Designing a minibinder for an orphan lipoprotein

How can a small protein hold on to a surface of strands and loops where charged and polar side chains mingle with nonpolar ones? Any polar group it buries gives up water and needs a new partner. Here that surface belongs to an orphan lipoprotein from Pseudoalteromonas ulvae, and the binder has 74 residues.

Target sequence: MPRFIPLLSSLFILSACNATLTPEQQAEVEKLSACDKINALVKGYSNEFNGLKSQKVTNKYADIWQAKYQLVGDRCQISQFSGQQLAYQCQKGFNNQVDALENYKEAVAFTQACLSPDNWKMEQVSNGQSVRTNFHLENFPIISIHSGKTLAKMNNTWSTSFQVGAQPTSYAK

Starting binder: MKIEGDDATLILENGTVTLIDKDGKTVRIEILEDSVDDPDIDADATDDFDGFNVSFTKPDGTYFMLFIPKSKLQ

Folding the sequences together gives this model.
Amino acid sequence: MPRFIPLLSSLFILSACNATLTPEQQAEVEKLSACDKINALVKGYSNEFNGLKSQKVTNKYADIWQAKYQLVGDRCQISQFSGQQLAYQCQKGFNNQVDALENYKEAVAFTQACLSPDNWKMEQVSNGQSVRTNFHLENFPIISIHSGKTLAKMNNTWSTSFQVGAQPTSYAK
Amino acid sequence: MKIEGDDATLILENGTVTLIDKDGKTVRIEILEDSVDDPDIDADATDDFDGFNVSFTKPDGTYFMLFIPKSKLQ
Repeated sequence: MPRFIPLLSSLFILSACNATLTPEQQAEVEKLSACDKINALVKGYSNEFNGLKSQKVTNKYADIWQAKYQLVGDRCQISQFSGQQLAYQCQKGFNNQVDALENYKEAVAFTQACLSPDNWKMEQVSNGQSVRTNFHLENFPIISIHSGKTLAKMNNTWSTSFQVGAQPTSYAK
Repeated sequence: MKIEGDDATLILENGTVTLIDKDGKTVRIEILEDSVDDPDIDADATDDFDGFNVSFTKPDGTYFMLFIPKSKLQ
């Protein structure tokens, strides 16, 4: 995996969205395995995800940060709504169900491989076009992977997401 | 902006997000983020069993996501 991959990573840093990471920090993140990231997120859950947050997005009802680590796609967030525990979530859109399900299965596989040595229990549910796998262990955050249909009609009509902690469920208005 | 899907409709207007399910049940959330009204913002939602995952992407690539529980729809 020679020089092409590092050069492409450098191009992402120059042309990517408003990431606050330096090129050195991004290169360090790119060395991490999925399991390294999962373990860091699980540990970080009880420590307000210290060191795992980057750019903050201001909102009246929530503190929202872009997350440093990506596990599904590159849209990953850490957020806190109305005094709830902070949670991590990632999301990626797909133009068809098959590709979304393949990404879902890949995420379930690398998560199961990471967590099985520590006796996390796994539960899967489906409902028509939606599927979810939850991993849980007493005193640890729930890790949830989901795939389902979006509201879009042409592009990104399917989505896959990865989540650590409870989804923020409280909204003021 | 208005996004009409099979399972719900999402409306972004005046710094608010309105979600209307297929039965007409509605929730409105005020988001104090001026770029929600940006005509170039990309937005969507995904039905995730107990609620909707709603996401926004700005033209500069920044994004945010929130979850709207179905129990909040009225």

Every structure and binding outcome below comes from computation, not experiment. Each mutant is made from the running best, initially the starting binder, and compared with it. Target residues are labelled as such; all others belong to the binder.

What does D48N, which turns an acid into an amide in strand 5, do?

Result: The mutant ranks better and becomes the running best. D48 forms a salt bridge with target R132 and a hydrogen bond with target Q167. N48 gives up both, stays against target H146, and hydrogen-bonds to target R132 through its backbone. That new bond may seat the strand more favorably.

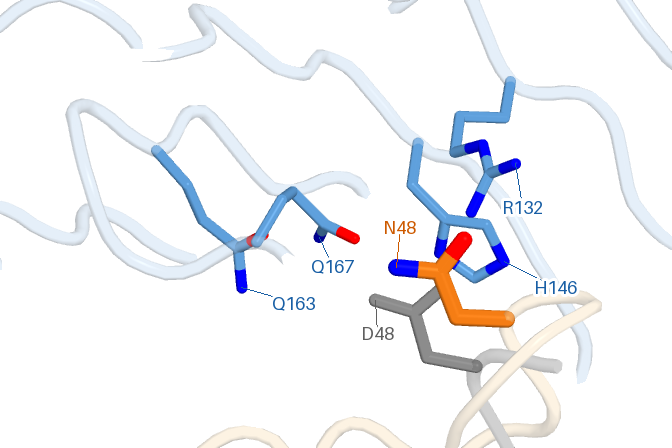
D48N is shown with the old side chain in gray, the new one in orange, and target R132, H146, Q163 and Q167 in blue. In every panel, a dashed line is a polar contact in that particular model; only those that persist from model to model count as bonds in the text.

How does the pair of loop edits I31V/L32F fare?

Result: Predicted binding is stronger, and both edits are carried forward. I31 rests on target Y61, whereas the smaller V31 makes a backbone hydrogen bond to target N59. Position 32 goes from grazing target K60 to grazing target N59 and Y61, while E30 and E33 gain contacts nearby. The loop seems to settle differently, but neither edit can be credited alone.

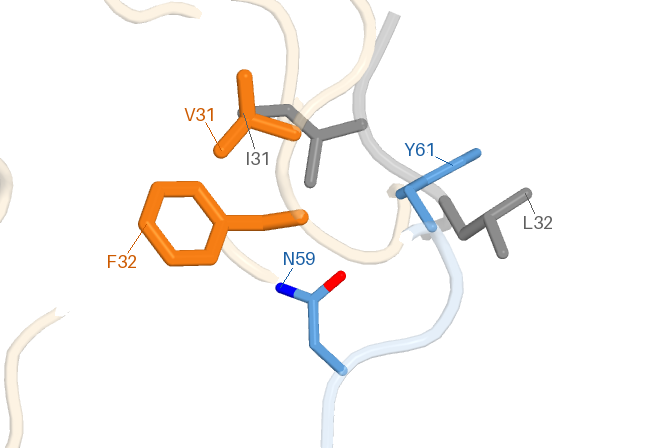
I31V/L32F appears beside target N59 and Y61, with the old binder laid onto the new pose.

What happens when T46Y puts an aromatic ring in strand 5?

Result: The ranking is essentially unchanged, so T46 stays. Threonine lies against target H146 and G148; tyrosine keeps the former, reaches target T150 and S159, and hydrogen-bonds to target S161. Losses elsewhere, including the bond from the D47 backbone to target S130, may cancel these gains.

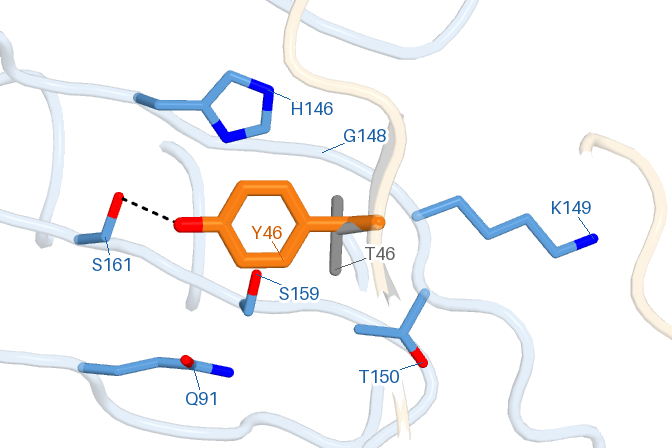
T46Y is drawn among target H146, G148, T150, S159 and S161.

What follows from A45L/M65E, in strands 5 and 7?

Result: This mutant ranks far worse and is dropped. In the running best, A45 pairs backbone to backbone with target L151, and M65 lies across target Q77, Q89 and Q91. The mutant cannot be placed reliably on the target, so its contacts are unknown. Crowding at 45 or a partly buried charge at 65 could be responsible.

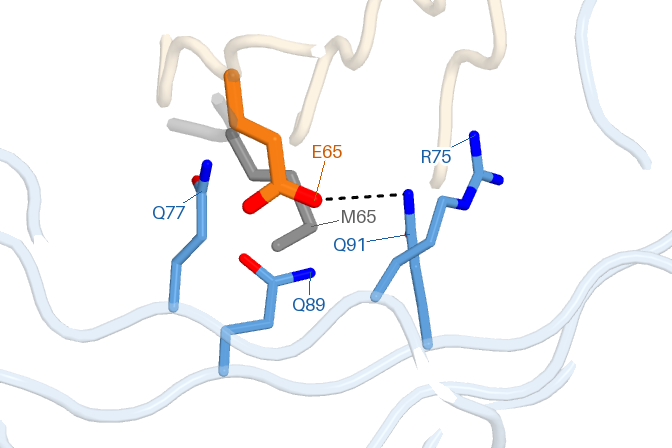
The M65E edit is shown with target R75, Q77, Q89 and Q91.

How does proline in strand 5, D44P, compare?

Result: It comes out behind in the prediction. D44 hydrogen-bonds to target T150 and the backbone of target L151. Proline still touches that loop but makes neither bond, which probably explains the decline despite a new salt bridge between D42 and target R75.

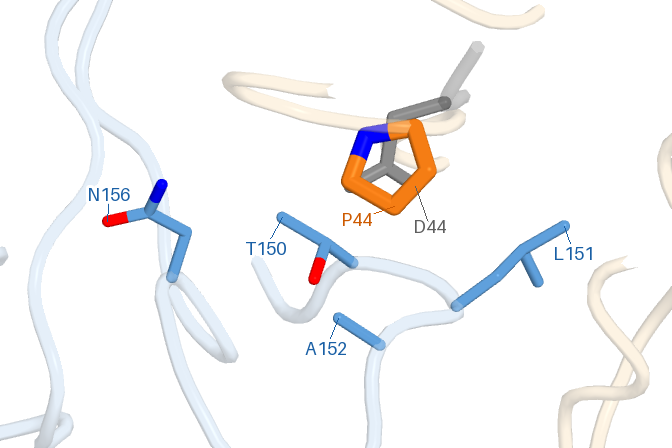
D44P sits beside target T150, L151, A152 and N156.

What does enlarging a ring in strand 7 with F64W do?

Result: The edit is expected to reduce affinity. F64 contacts target I64 and F81, while tryptophan leaves target F81 for target N59 and Y61. The backbone bonds from V31 to target N59 and from A45 to target L151 disappear, suggesting that the larger ring nudges other parts of the binder out of place.

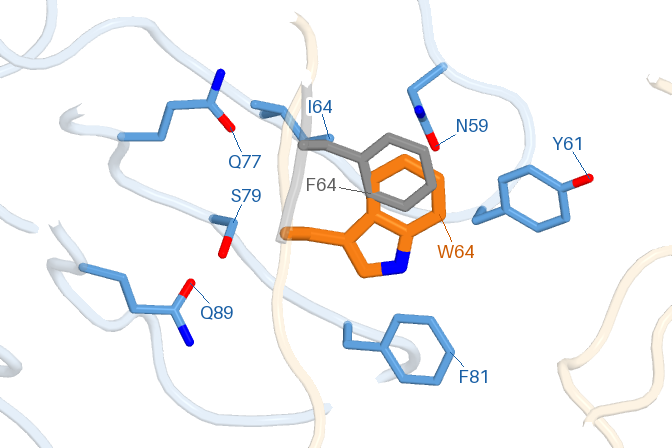
F64W is drawn with target N59, Y61, I64 and F81.

Where does L10M/F56H, in strands 2 and 6, rank?

Result: It ranks far worse. L10 leans on target L151, which methionine only brushes, and histidine loses the faint contact of F56 with target R75. These small interface changes hardly explain so large a drop. The binder's own packing may suffer, though the two edits cannot be separated.

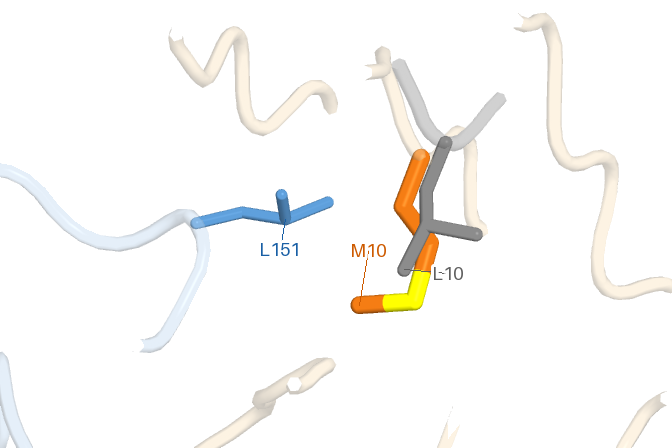
The L10M edit is shown next to target L151.

What is the effect of the loop edit E33T?

Result: Predicted binding is weaker. E33 lies against target K60, whereas threonine contacts target N59. F32 gains a backbone bond with target K60, but V31 loses its bond to target N59 and F64 leaves target F81. A long acidic side chain may suit the neighboring lysine better than a short neutral one.

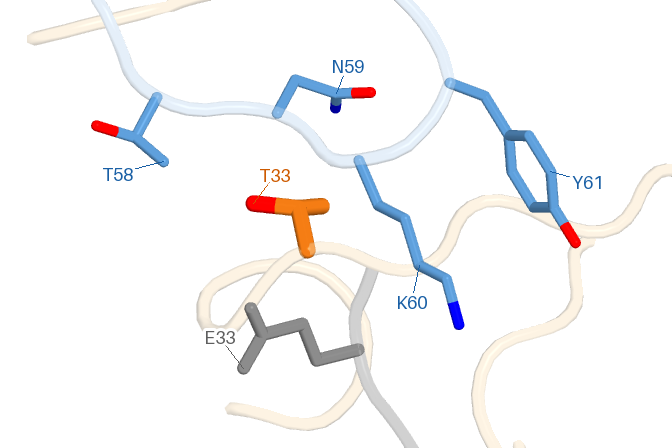
E33T appears alongside target T58, N59, K60 and Y61.

What if D50W replaces a loop acid with a large aromatic group?

Result: The mutant is predicted to bind far worse. D50 forms a salt bridge with target R132 and touches target S170. Tryptophan instead rests on target S144 and P168, and this packing apparently cannot replace the charge pair.

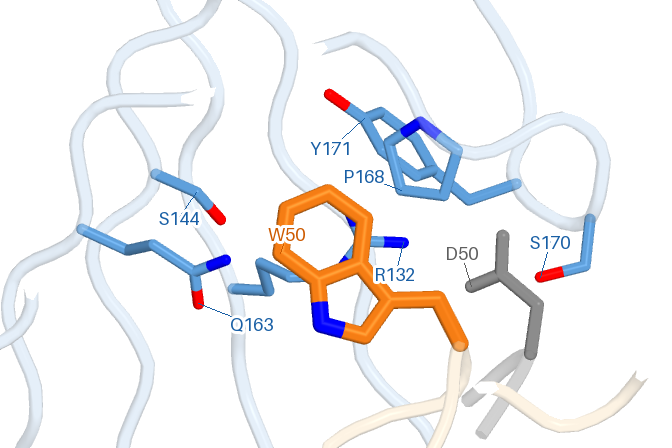
D50W is shown with target R132, S144, P168 and S170.

How does the same edit behave with a strand 5 partner, as A45H/D50W?

Result: The pair comes out far behind in the prediction, and the binder shifts on the target. W50 touches target R132 but cannot form a salt bridge. H45 still contacts target L151 but loses the backbone pairing, and D44 loses its hydrogen bonds to that loop. Since D50W alone is already very costly, histidine's share is uncertain.

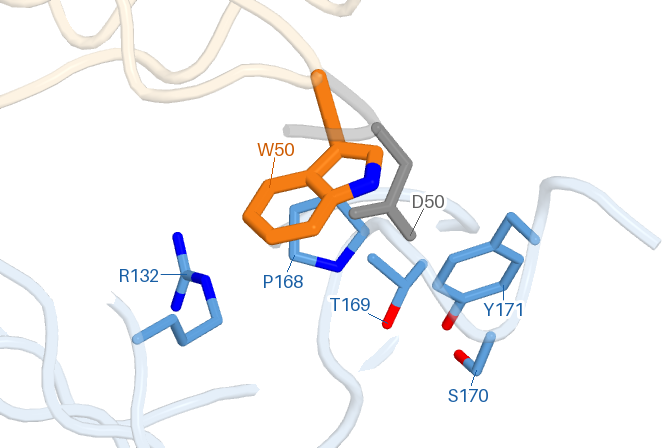
The D50W edit of this pair is drawn with target R132, P168, T169 and S170.

What does a longer acid at position 48 of strand 5, N48E, do?

Result: It ranks about level, and N48 is retained. Glutamate keeps the backbone bond to target R132 and the contact with target H146, adding a salt bridge to that arginine and a hydrogen bond to target S161. Negative charge is therefore tolerated here. The backbone bond, shared by N48 and E48 but absent with D48, may matter more.

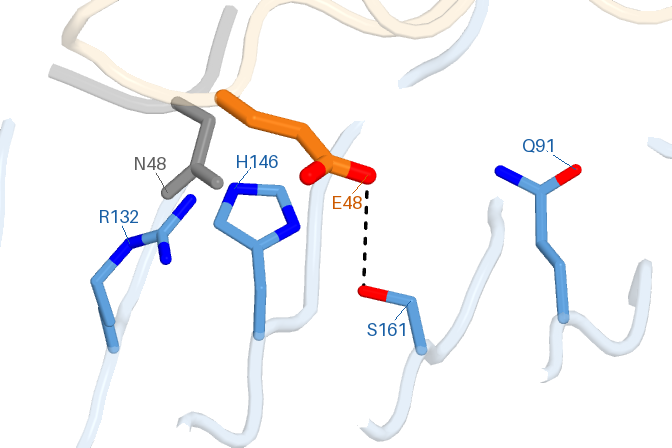
N48E is shown among target Q91, R132, H146 and S161.

And what of N48E/L66F, which adds an edit in strand 7?

Result: Predicted binding is much weaker. Like leucine, F66 contacts target F81, but F64 no longer does. E48 pairs with the charge of target R132 without the backbone bond, and D50 loses its salt bridge. Because N48E alone changes little, suspicion falls on the bulkier F66, or on the combination.

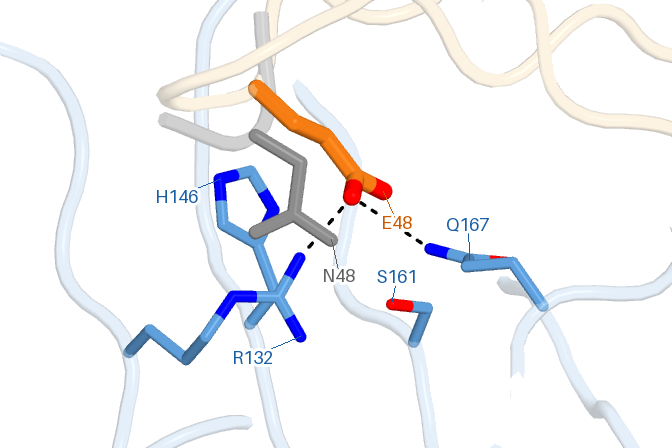
The N48E edit of this pair appears with target R132, H146, S161 and Q167.

How does Y63I, trading a phenol for a branched chain in strand 7, fare?

Result: It is predicted to bind worse. Both side chains lie against target R75, but only tyrosine hydrogen-bonds to the backbone of target C76. Isoleucine has no polar side-chain group to offer, which is a plausible cause.

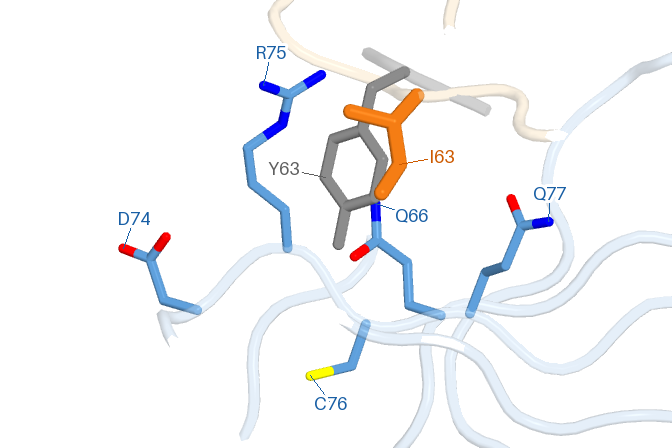
Y63I is drawn near target Q66, R75, C76 and Q77.

What comes of M65I/F67Q, both in strand 7?

Result: The pair is expected to enhance affinity and joins the running best. I65 preserves methionine's backbone bond to target Q77 and its packing across target Q77, Q89 and Q91. Where F67 rests on target Q167, Q67 contacts target F81 and hydrogen-bonds to target Q163. Isoleucine favors strands and glutamine suits a polar patch, so either edit or both may help.

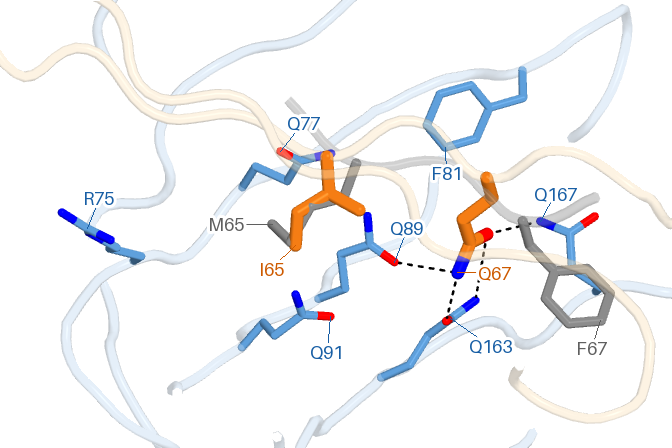
M65I/F67Q is shown with target Q77, F81, Q89, Q91, Q163 and Q167.

What happens when D44L/D47Y replaces two acids in strand 5?

Result: The mutant ranks far worse and is not kept. L44 lacks aspartate's hydrogen bonds to target T150, L151 and A152, and lies by target Q91 and N156 instead. Y47 loses the backbone bond to target H146 and only skims target K149, while N48 loses its bonds to target R132. The strand appears displaced, though either edit could be the cause.

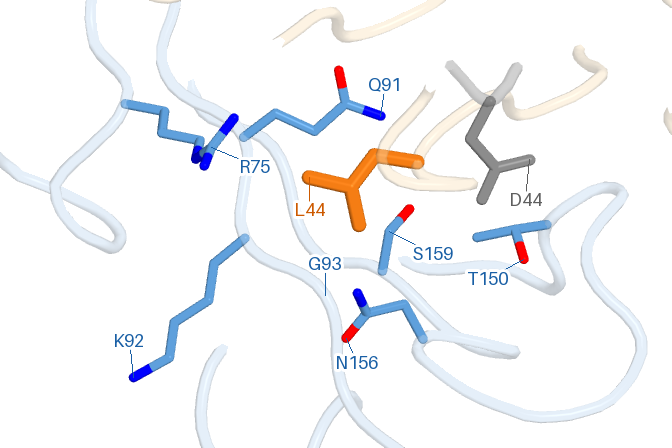
The D44L edit is drawn with target Q91, T150 and N156, with the old binder laid onto the new pose.

The best design overall carries D48N/I31V/L32F/M65I/F67Q. It ranks far better than the start, and its interface is predicted with confidence.

Final binder: MKIEGDDATLILENGTVTLIDKDGKTVRIEVFEDSVDDPDIDADATDNFDGFNVSFTKPDGTYFILQIPKSKLQ

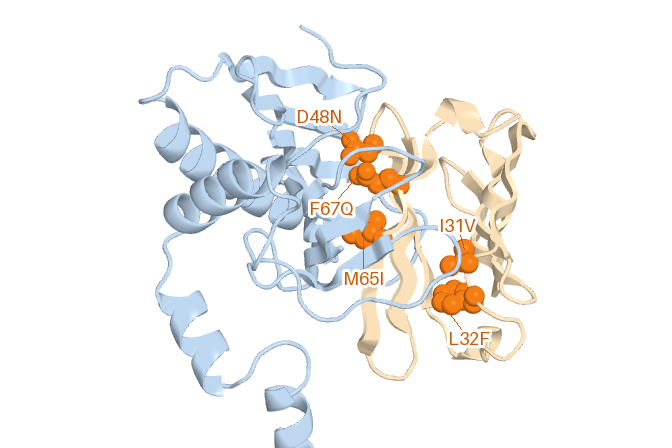
The whole final complex has the target in pale blue, the binder in pale orange, and side chains that differ from the start as orange spheres.

The predictions favor an interface carried by binder strands 5 and 7. Along strand 5, they favor a hydrogen-bonding aspartate at 44, backbone pairing of A45 with target L151, and asparagine or glutamate at 48 with its backbone bonded to target R132. In the adjoining loop, aspartate at 50 supplies a salt bridge to the same arginine. F49 fills a broad patch that includes target V125, V131 and H146, although no mutant tests it.

Along strand 7, they favor tyrosine at 63, phenylalanine at 64 and leucine at 66, with isoleucine at 65 and glutamine at 67 taken together against the target's glutamines. The V31 and F32 pair, with glutamate at 33, suits the loop around target K60. The predictions argue against replacing the polar side chains at 44, 50 or 63 with hydrophobic ones, and against extra bulk at 64 and probably 66. Larger residues at 45 and an acid at 65 also call for caution, though they appear only in paired edits.